# Side-chain swaps in a nanobody against ribonuclease P protein component 2

The nanobody covered a surface of archaeal ribonuclease P protein component 2 formed by helices and an adjoining strand, where hydrophobic side chains lay among charged ones. All structures and binding changes described here came from computational prediction, and none was measured.

Target: MSIAPTLRPNKRYIAFKVNIEGPIKTQEAVKTILREATGFFGENTASRFGLWLTEFDEEKKQGILSCNRKYKGEAVAALTLIGSVGGSDASFQVLGVSGTIKALKRKFLKDGSNMSAL

Starting nanobody: QVQLQESGGGLVQAGGSLRLSCATSTHLSSIGAVAWFRQAPGKEREFVAVLNPRIDFIDYANSVKNRFTISRDNAKNTVYLQMNSLKPEDTAVYYCAAGTGLGYSAEAEDYANWGQGTQVTVSS

Folding the sequences together gives this model.
Amino acid sequence: MSIAPTLRPNKRYIAFKVNIEGPIKTQEAVKTILREATGFFGENTASRFGLWLTEFDEEKKQGILSCNRKYKGEAVAALTLIGSVGGSDASFQVLGVSGTIKALKRKFLKDGSNMSAL
Amino acid sequence: QVQLQESGGGLVQAGGSLRLSCATSTHLSSIGAVAWFRQAPGKEREFVAVLNPRIDFIDYANSVKNRFTISRDNAKNTVYLQMNSLKPEDTAVYYCAAGTGLGYSAEAEDYANWGQGTQVTVSS
């Protein structure tokens, strides 16, 4: 039994913004991310990323994606390679990455974004 | 904490079929991902399939794709795994597991709630 479990959390949190002309719903955002990661990296590889949309603000079009620390680079790449949401041209801009949601919000989402946990 | 109960395991000949059930103690709409894992003797738990009913997302391990189908019945709070064209290498204890949120993972450590498991044995 150890209480120094990880000096490094096994998760990373990626703050991102969606650039799209029309509205975007939370379900559209998460489905796009999951399907595109699978398409770029293959099903066996992408499933290991552990991708979870933990927060999404539909008004600001900003969110937080959780991933396995080991696959942070691949998760960032999956976001940046997305070119559309629901047939509309779109891009996902990575705003920053952190080991905690608190640090991520402080450093990269500071303008009073009111994102709820999902 | 959601409770999970698997059922439907048994002995079947190669080429046969079984349907596993994972009954949940809460509505599926309040659960994130529900995944099936399996563990053969002496091996680590292995991802089989996942469904996240909150986002209608489904995925499968390559080794079972096109033979297994994951599905749900919201009225019964149950997730199913239909296993067709079974092979001896599918022999394992099958577990269902639940994780929260909008997403999925093939990593067992991402799932906080687990059933007790059900044995599936495929004889040649």

Residues are numbered sequentially along each chain, without an antibody numbering scheme. At the start, the binder's CDR3 loop lay along target Leu51, Trp52 and Leu53 and reached helical Ser47, while CDR2 rested on Val30 and Leu34. Each mutant carried one swap and was compared with the template, the best design up to that point.

## 1. S105I

The computed effect of S105I on binding was strongly negative. Binder Ser105 in CDR3 had packed against target Trp52, whereas the mutant could not be placed reliably on the target. The site may have lacked room for a larger, branched side chain.

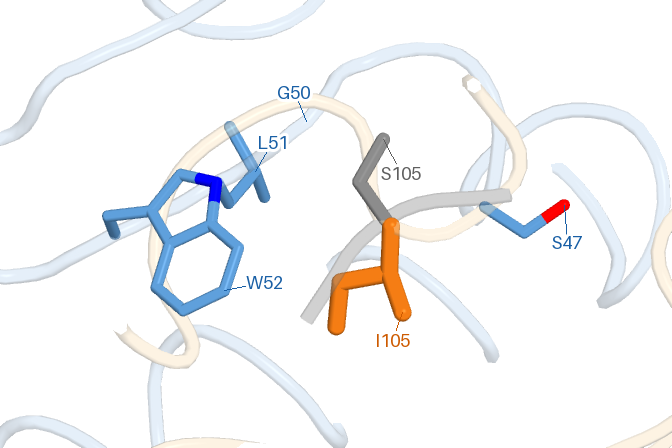
S105I laid onto the earlier design's pose, with the old side chain gray, the new one orange, and target Ser47, Gly50, Leu51 and Trp52 blue. These views use one predicted model apiece and draw its polar contacts as dashes; the discussion ignores those that don't recur across predictions.

## 2. G99A

With G99A applied, contact with the target was predicted to strengthen. Binder Gly99 in CDR3 had only grazed target Trp52, but alanine packed against it, probably filling a small gap beside the aromatic ring. Binder Asp56 also gained a salt bridge to target Lys31. This mutant became the template.

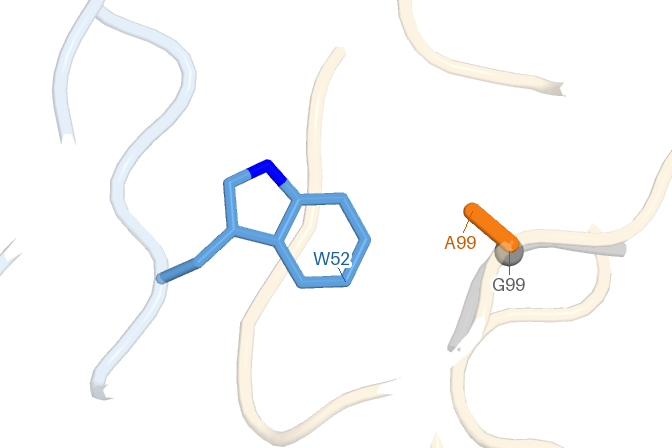
G99A beside target Trp52.

## 3. E109F

E109F appeared inconsequential for predicted binding. Binder Glu109 in CDR3 had brushed target Thr6, while phenylalanine rested on Pro9. Binder Asn62 and Ser105 also picked up packing with target Asn44 and Trp52, respectively. The added contacts brought no clear benefit, and the swap was not kept.

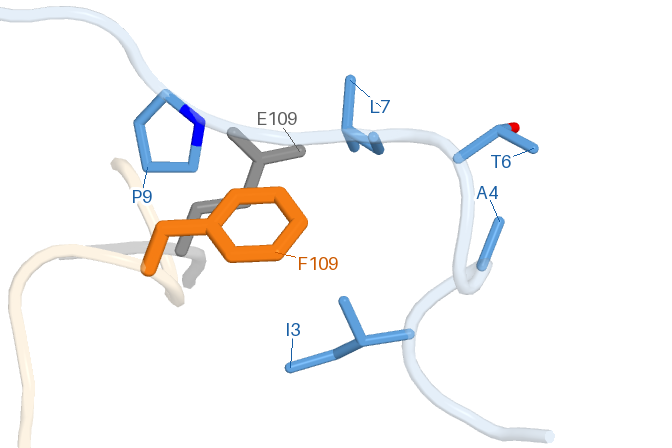
E109F with target Ile3, Ala4, Thr6, Leu7 and Pro9.

## 4. L102Q

Against the template, L102Q was predicted to give a far poorer binder. Leu102 in the binder's CDR3 had packed against target Val30 and Leu118 and formed a backbone-to-backbone hydrogen bond with Leu53. The mutant had no dependable pose, suggesting that a polar amide was ill suited to these hydrophobic neighbours.

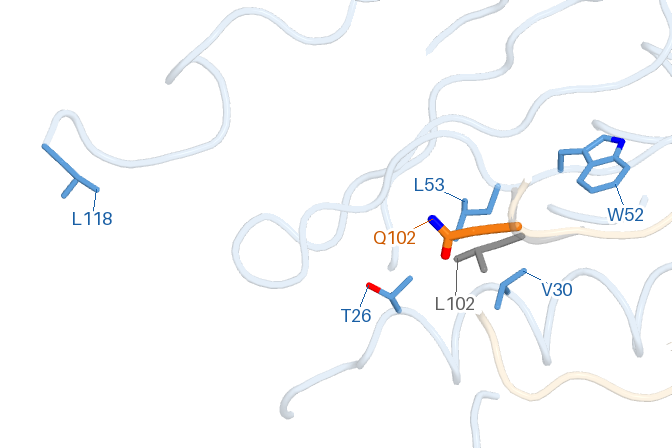
L102Q with target Thr26, Val30, Trp52, Leu53 and Leu118.

## 5. G103N

G103N was computed to be highly unfavorable for binding. Binder Gly103 in CDR3 had lightly touched target Leu34, Leu51 and Trp52, and with asparagine no convincing complex emerged. Glycine may have allowed a close approach or a backbone conformation that asparagine hindered.

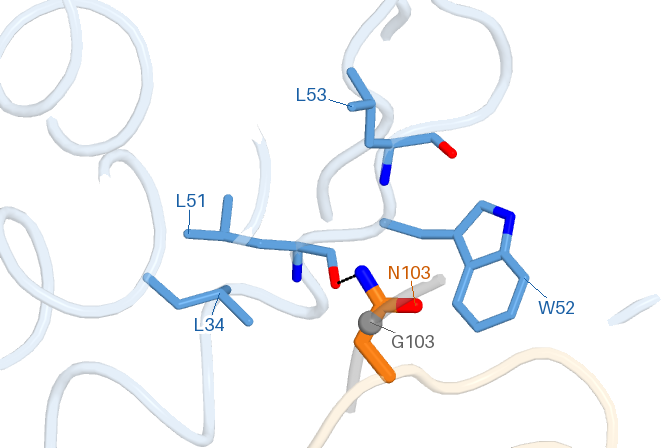
G103N with target Leu34, Leu51, Trp52 and Leu53.

## 6. Y104H

With Y104H in place, the modelled interaction weakened sharply. Binder Tyr104 in CDR3 had packed against target Leu34 and Ser47, with its backbone hydrogen-bonded to that of Leu51. The mutant's position on the target was uncertain. The smaller, more polar histidine ring probably covered this patch less well.

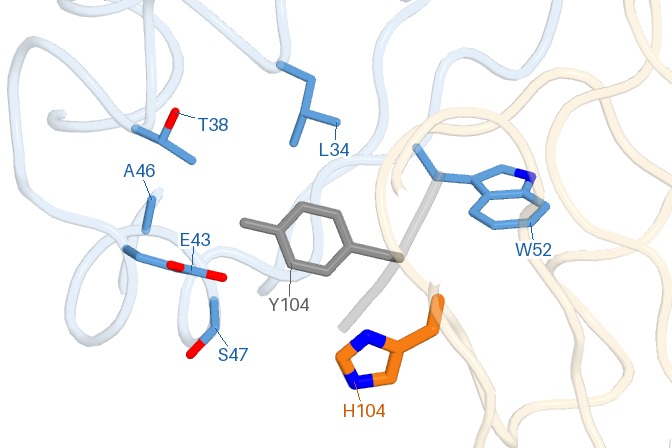
Y104H with target Leu34, Thr38, Glu43, Ala46, Ser47 and Trp52.

## 7. D56S

D56S appeared detrimental to predicted binding. Binder Asp56 in CDR2 had formed a salt bridge with target Lys31, which the short, neutral serine scarcely reached. Loss of the charge pair was the likely cause.

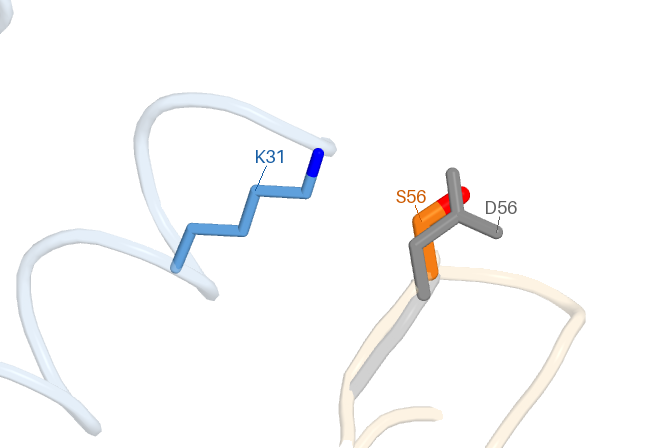
D56S beside target Lys31.

## 8. I55Y

Relative to the template, I55Y was predicted to leave a much weaker binder. Ile55 in the binder's CDR2 had packed against target Val30. Tyrosine contacted both Val30 and Gln27, but the pose shifted. The salt bridge from binder Asp56 to target Lys31 broke, and binder Asp59 moved away from the like-charged target Glu43. The bulky ring seemed to make its extra contact by displacing the binder.

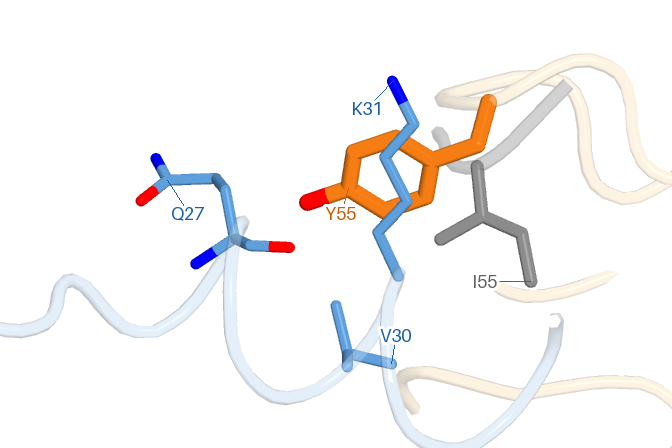
I55Y with target Gln27, Val30 and Lys31, with the old binder laid onto the new pose.

## 9. A106T

The computed effect of A106T on binding was markedly negative. Binder Ala106 in CDR3 had packed against target Ser47 and shared a backbone-to-backbone hydrogen bond with it. Threonine kept the packing and still hydrogen-bonded to the Ser47 backbone, although the link was no longer between two backbones. Crowding was possible, but the contacts did not explain so large a loss.

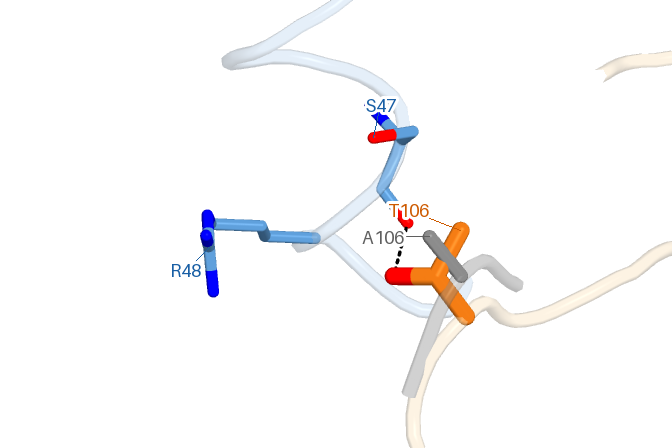
A106T with target Ser47 and Arg48.

## 10. L102Y

When L102Y was applied, binding was expected to weaken. Like binder Leu102, tyrosine packed against target Val30 and Leu118 and held the backbone bond to Leu53. The contacts therefore offered no explanation, though a flat ring with a hydroxyl may have fitted less well than leucine.

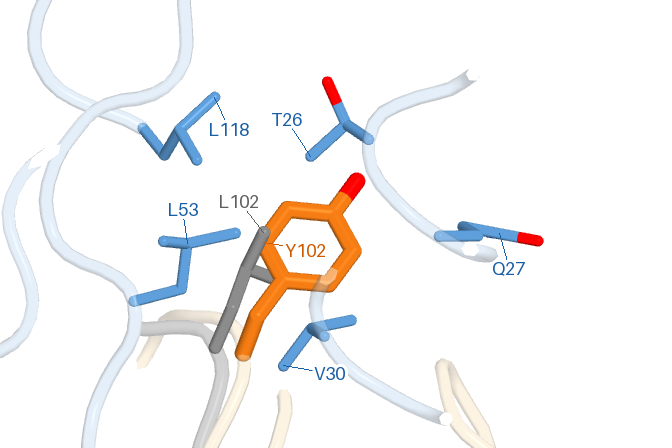
L102Y with target Thr26, Gln27, Val30, Leu53 and Leu118.

## 11. D56W

D56W appeared severely detrimental to modelled binding. Tryptophan gave up the salt bridge between binder Asp56 and target Lys31 and made only glancing contact with the lysine. With both small and large neutral replacements faring worse, the negative charge seemed to be what mattered, and bulk may have added to the cost.

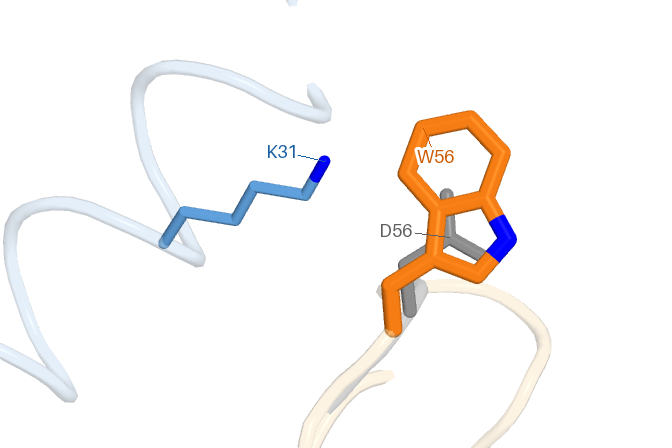
D56W beside target Lys31.

## 12. L102G

Against the template, L102G was predicted to yield a far poorer binder. Glycine removed the binder side chain that had packed against target Val30 and Leu118, and no reliable pose was found. Lost hydrophobic contact and a more flexible CDR3 could both have contributed.

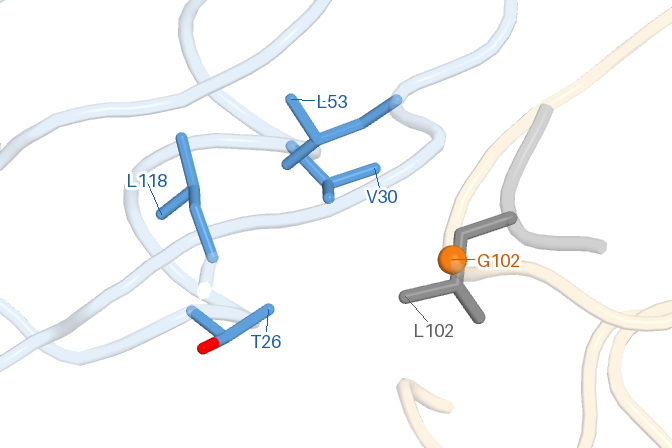
L102G with target Thr26, Val30, Leu53 and Leu118.

## 13. E107S

E107S was computed to be strongly unfavorable for binding. Binder Glu107 in CDR3 lay against target Arg48 in the template and had formed a salt bridge with it in the starting design. The serine mutant lacked a credible pose, plausibly because it had neither the reach nor the charge to engage the arginine.

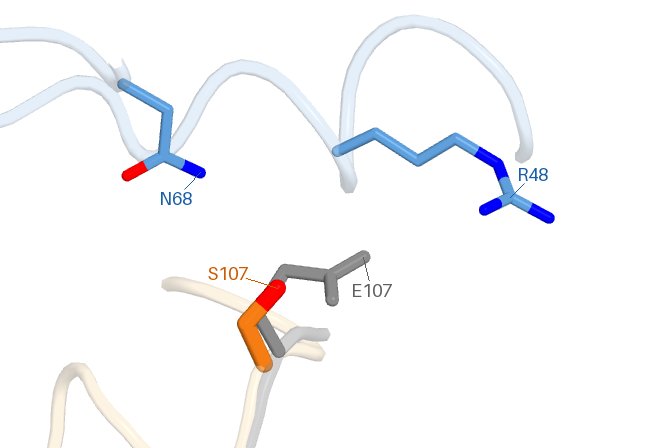
E107S with target Arg48 and Asn68.

## 14. D59F

With D59F applied, contact with the target was predicted to strengthen greatly. Binder Asp59 in CDR2 had sat close to target Glu43, pairing two negative charges. Phenylalanine instead packed against Glu43 and Ser47, while binder Phe57 lost its packing on target Leu34. Relief of repulsion and new packing probably both helped, though this swap could not separate them. The mutant, which also carried G99A, became the template.

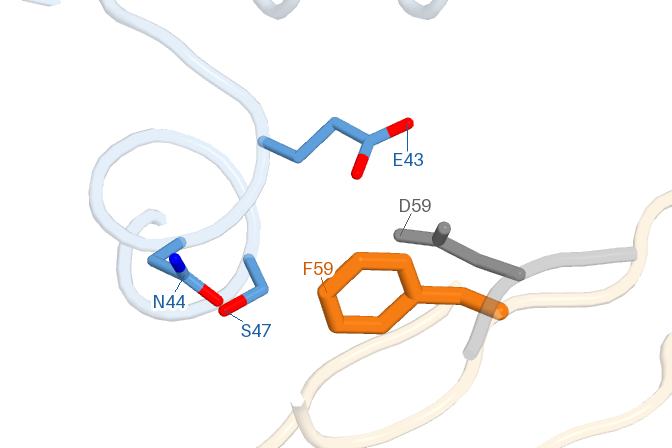
D59F with target Glu43, Asn44 and Ser47.

## 15. Y104H

On the new template, Y104H appeared detrimental to predicted binding, though less so than before. Histidine retained the packing of binder Tyr104 against target Leu34 and Ser47, and binder Phe59 gained contact with target Asn44. The improved template may have held the pose, but the larger tyrosine ring still seemed the better fit.

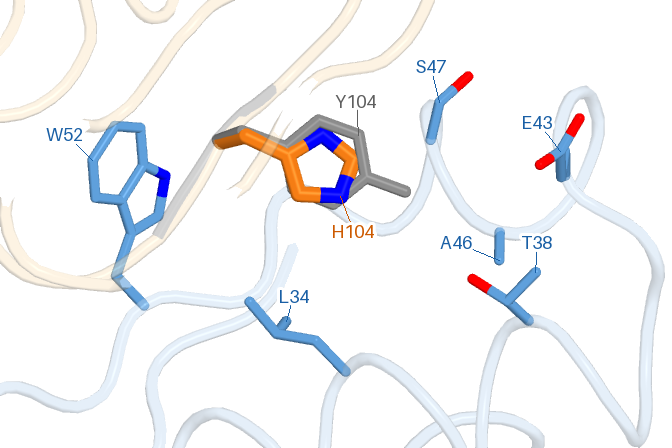
Y104H with target Leu34, Thr38, Glu43, Ala46, Ser47 and Trp52.

## 16. L102G

Against the Phe59 template, L102G was again predicted to leave a much poorer binder. This time the backbone bond to target Leu53 survived, but packing against Leu118 disappeared, as did that of binder Ala106 against target Ser47. New contacts from binder Phe59 to target Asn44 and from binder Tyr104 to the Ser47 backbone did not compensate. The leucine side chain thus seemed important in its own right.

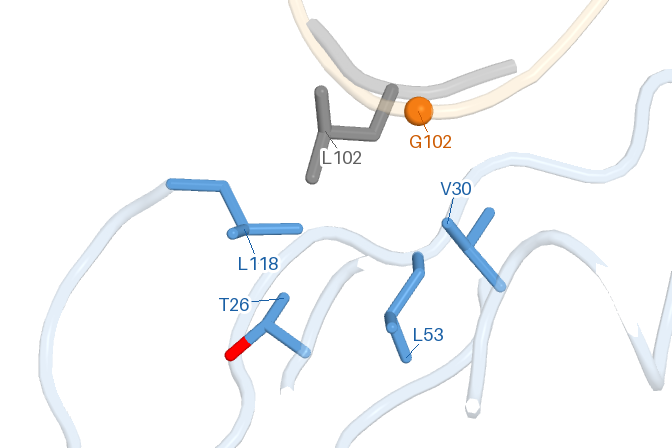
L102G with target Thr26, Val30, Leu53 and Leu118.

## 17. F57L

The computed effect of F57L on binding was positive. Binder Phe57 in CDR2 had made no stable target contact since D59F, and leucine only grazed target Leu34. So little contact did not account for the gain, although a smaller side chain may have sat more easily near Phe59. The swap was kept.

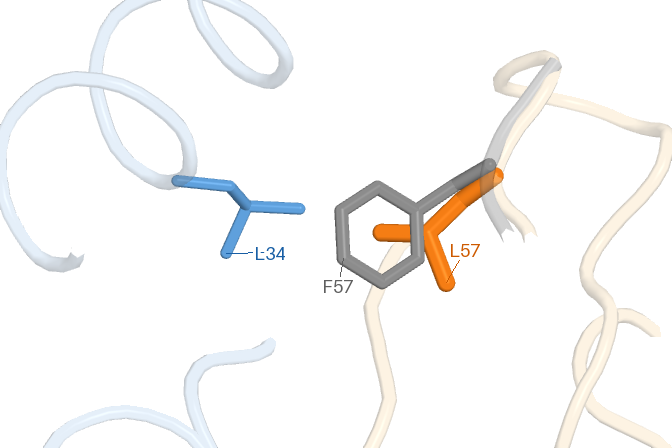
F57L beside target Leu34.

## The final design and what the target favored

The best design combined G99A, D59F and F57L. It had a confidently modelled interface and was predicted to bind far better than the starting nanobody.

Final nanobody: QVQLQESGGGLVQAGGSLRLSCATSTHLSSIGAVAWFRQAPGKEREFVAVLNPRIDLIFYANSVKNRFTISRDNAKNTVYLQMNSLKPEDTAVYYCAAATGLGYSAEAEDYANWGQGTQVTVSS

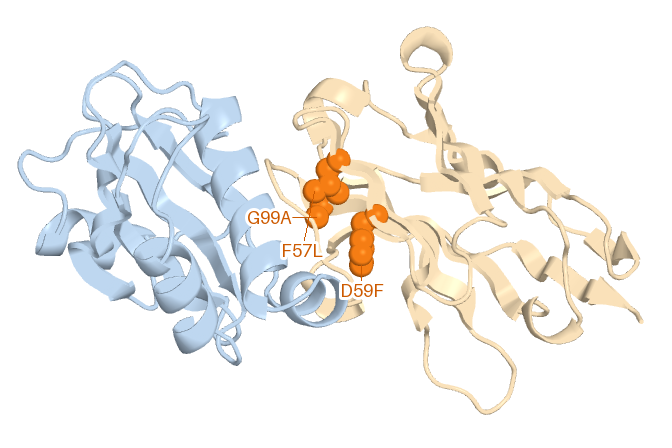
The final complex, with the target pale blue, the binder pale orange and the side chains that differ from the start as orange spheres.

The predictions favored a closely fitted CDR3. Binder Leu102 supplied a medium-sized aliphatic side chain against target Leu118 and a backbone bond to Leu53, while binder Tyr104 laid a large ring on target Leu34 and Ser47. Small residues suited the neighbouring binder positions: alanine at 99 against target Trp52, glycine at 103, serine at 105 and alanine at 106 against target Ser47.

In CDR2, the predictions favored isoleucine over tyrosine at 55 against target Val30, leucine at 57 once Phe59 was present, and an uncharged ring at 59 against target Glu43 and Ser47. Acidic side chains were preferred at binder positions 56 and 107, facing target Lys31 and Arg48. The final model also paired binder Lys65 with target Glu43, Asp110 with Lys11 and Asn68, Arg54 with Gln27 and Leu118, and Ala33 with Trp52, although these binder positions were never varied.

The predictions argued against placing a negative charge beside target Glu43, neutralizing binder positions 56 or 107, replacing Leu102 with a polar, aromatic or absent side chain, shrinking Tyr104, and adding bulk at 55, 103, 105 or 106.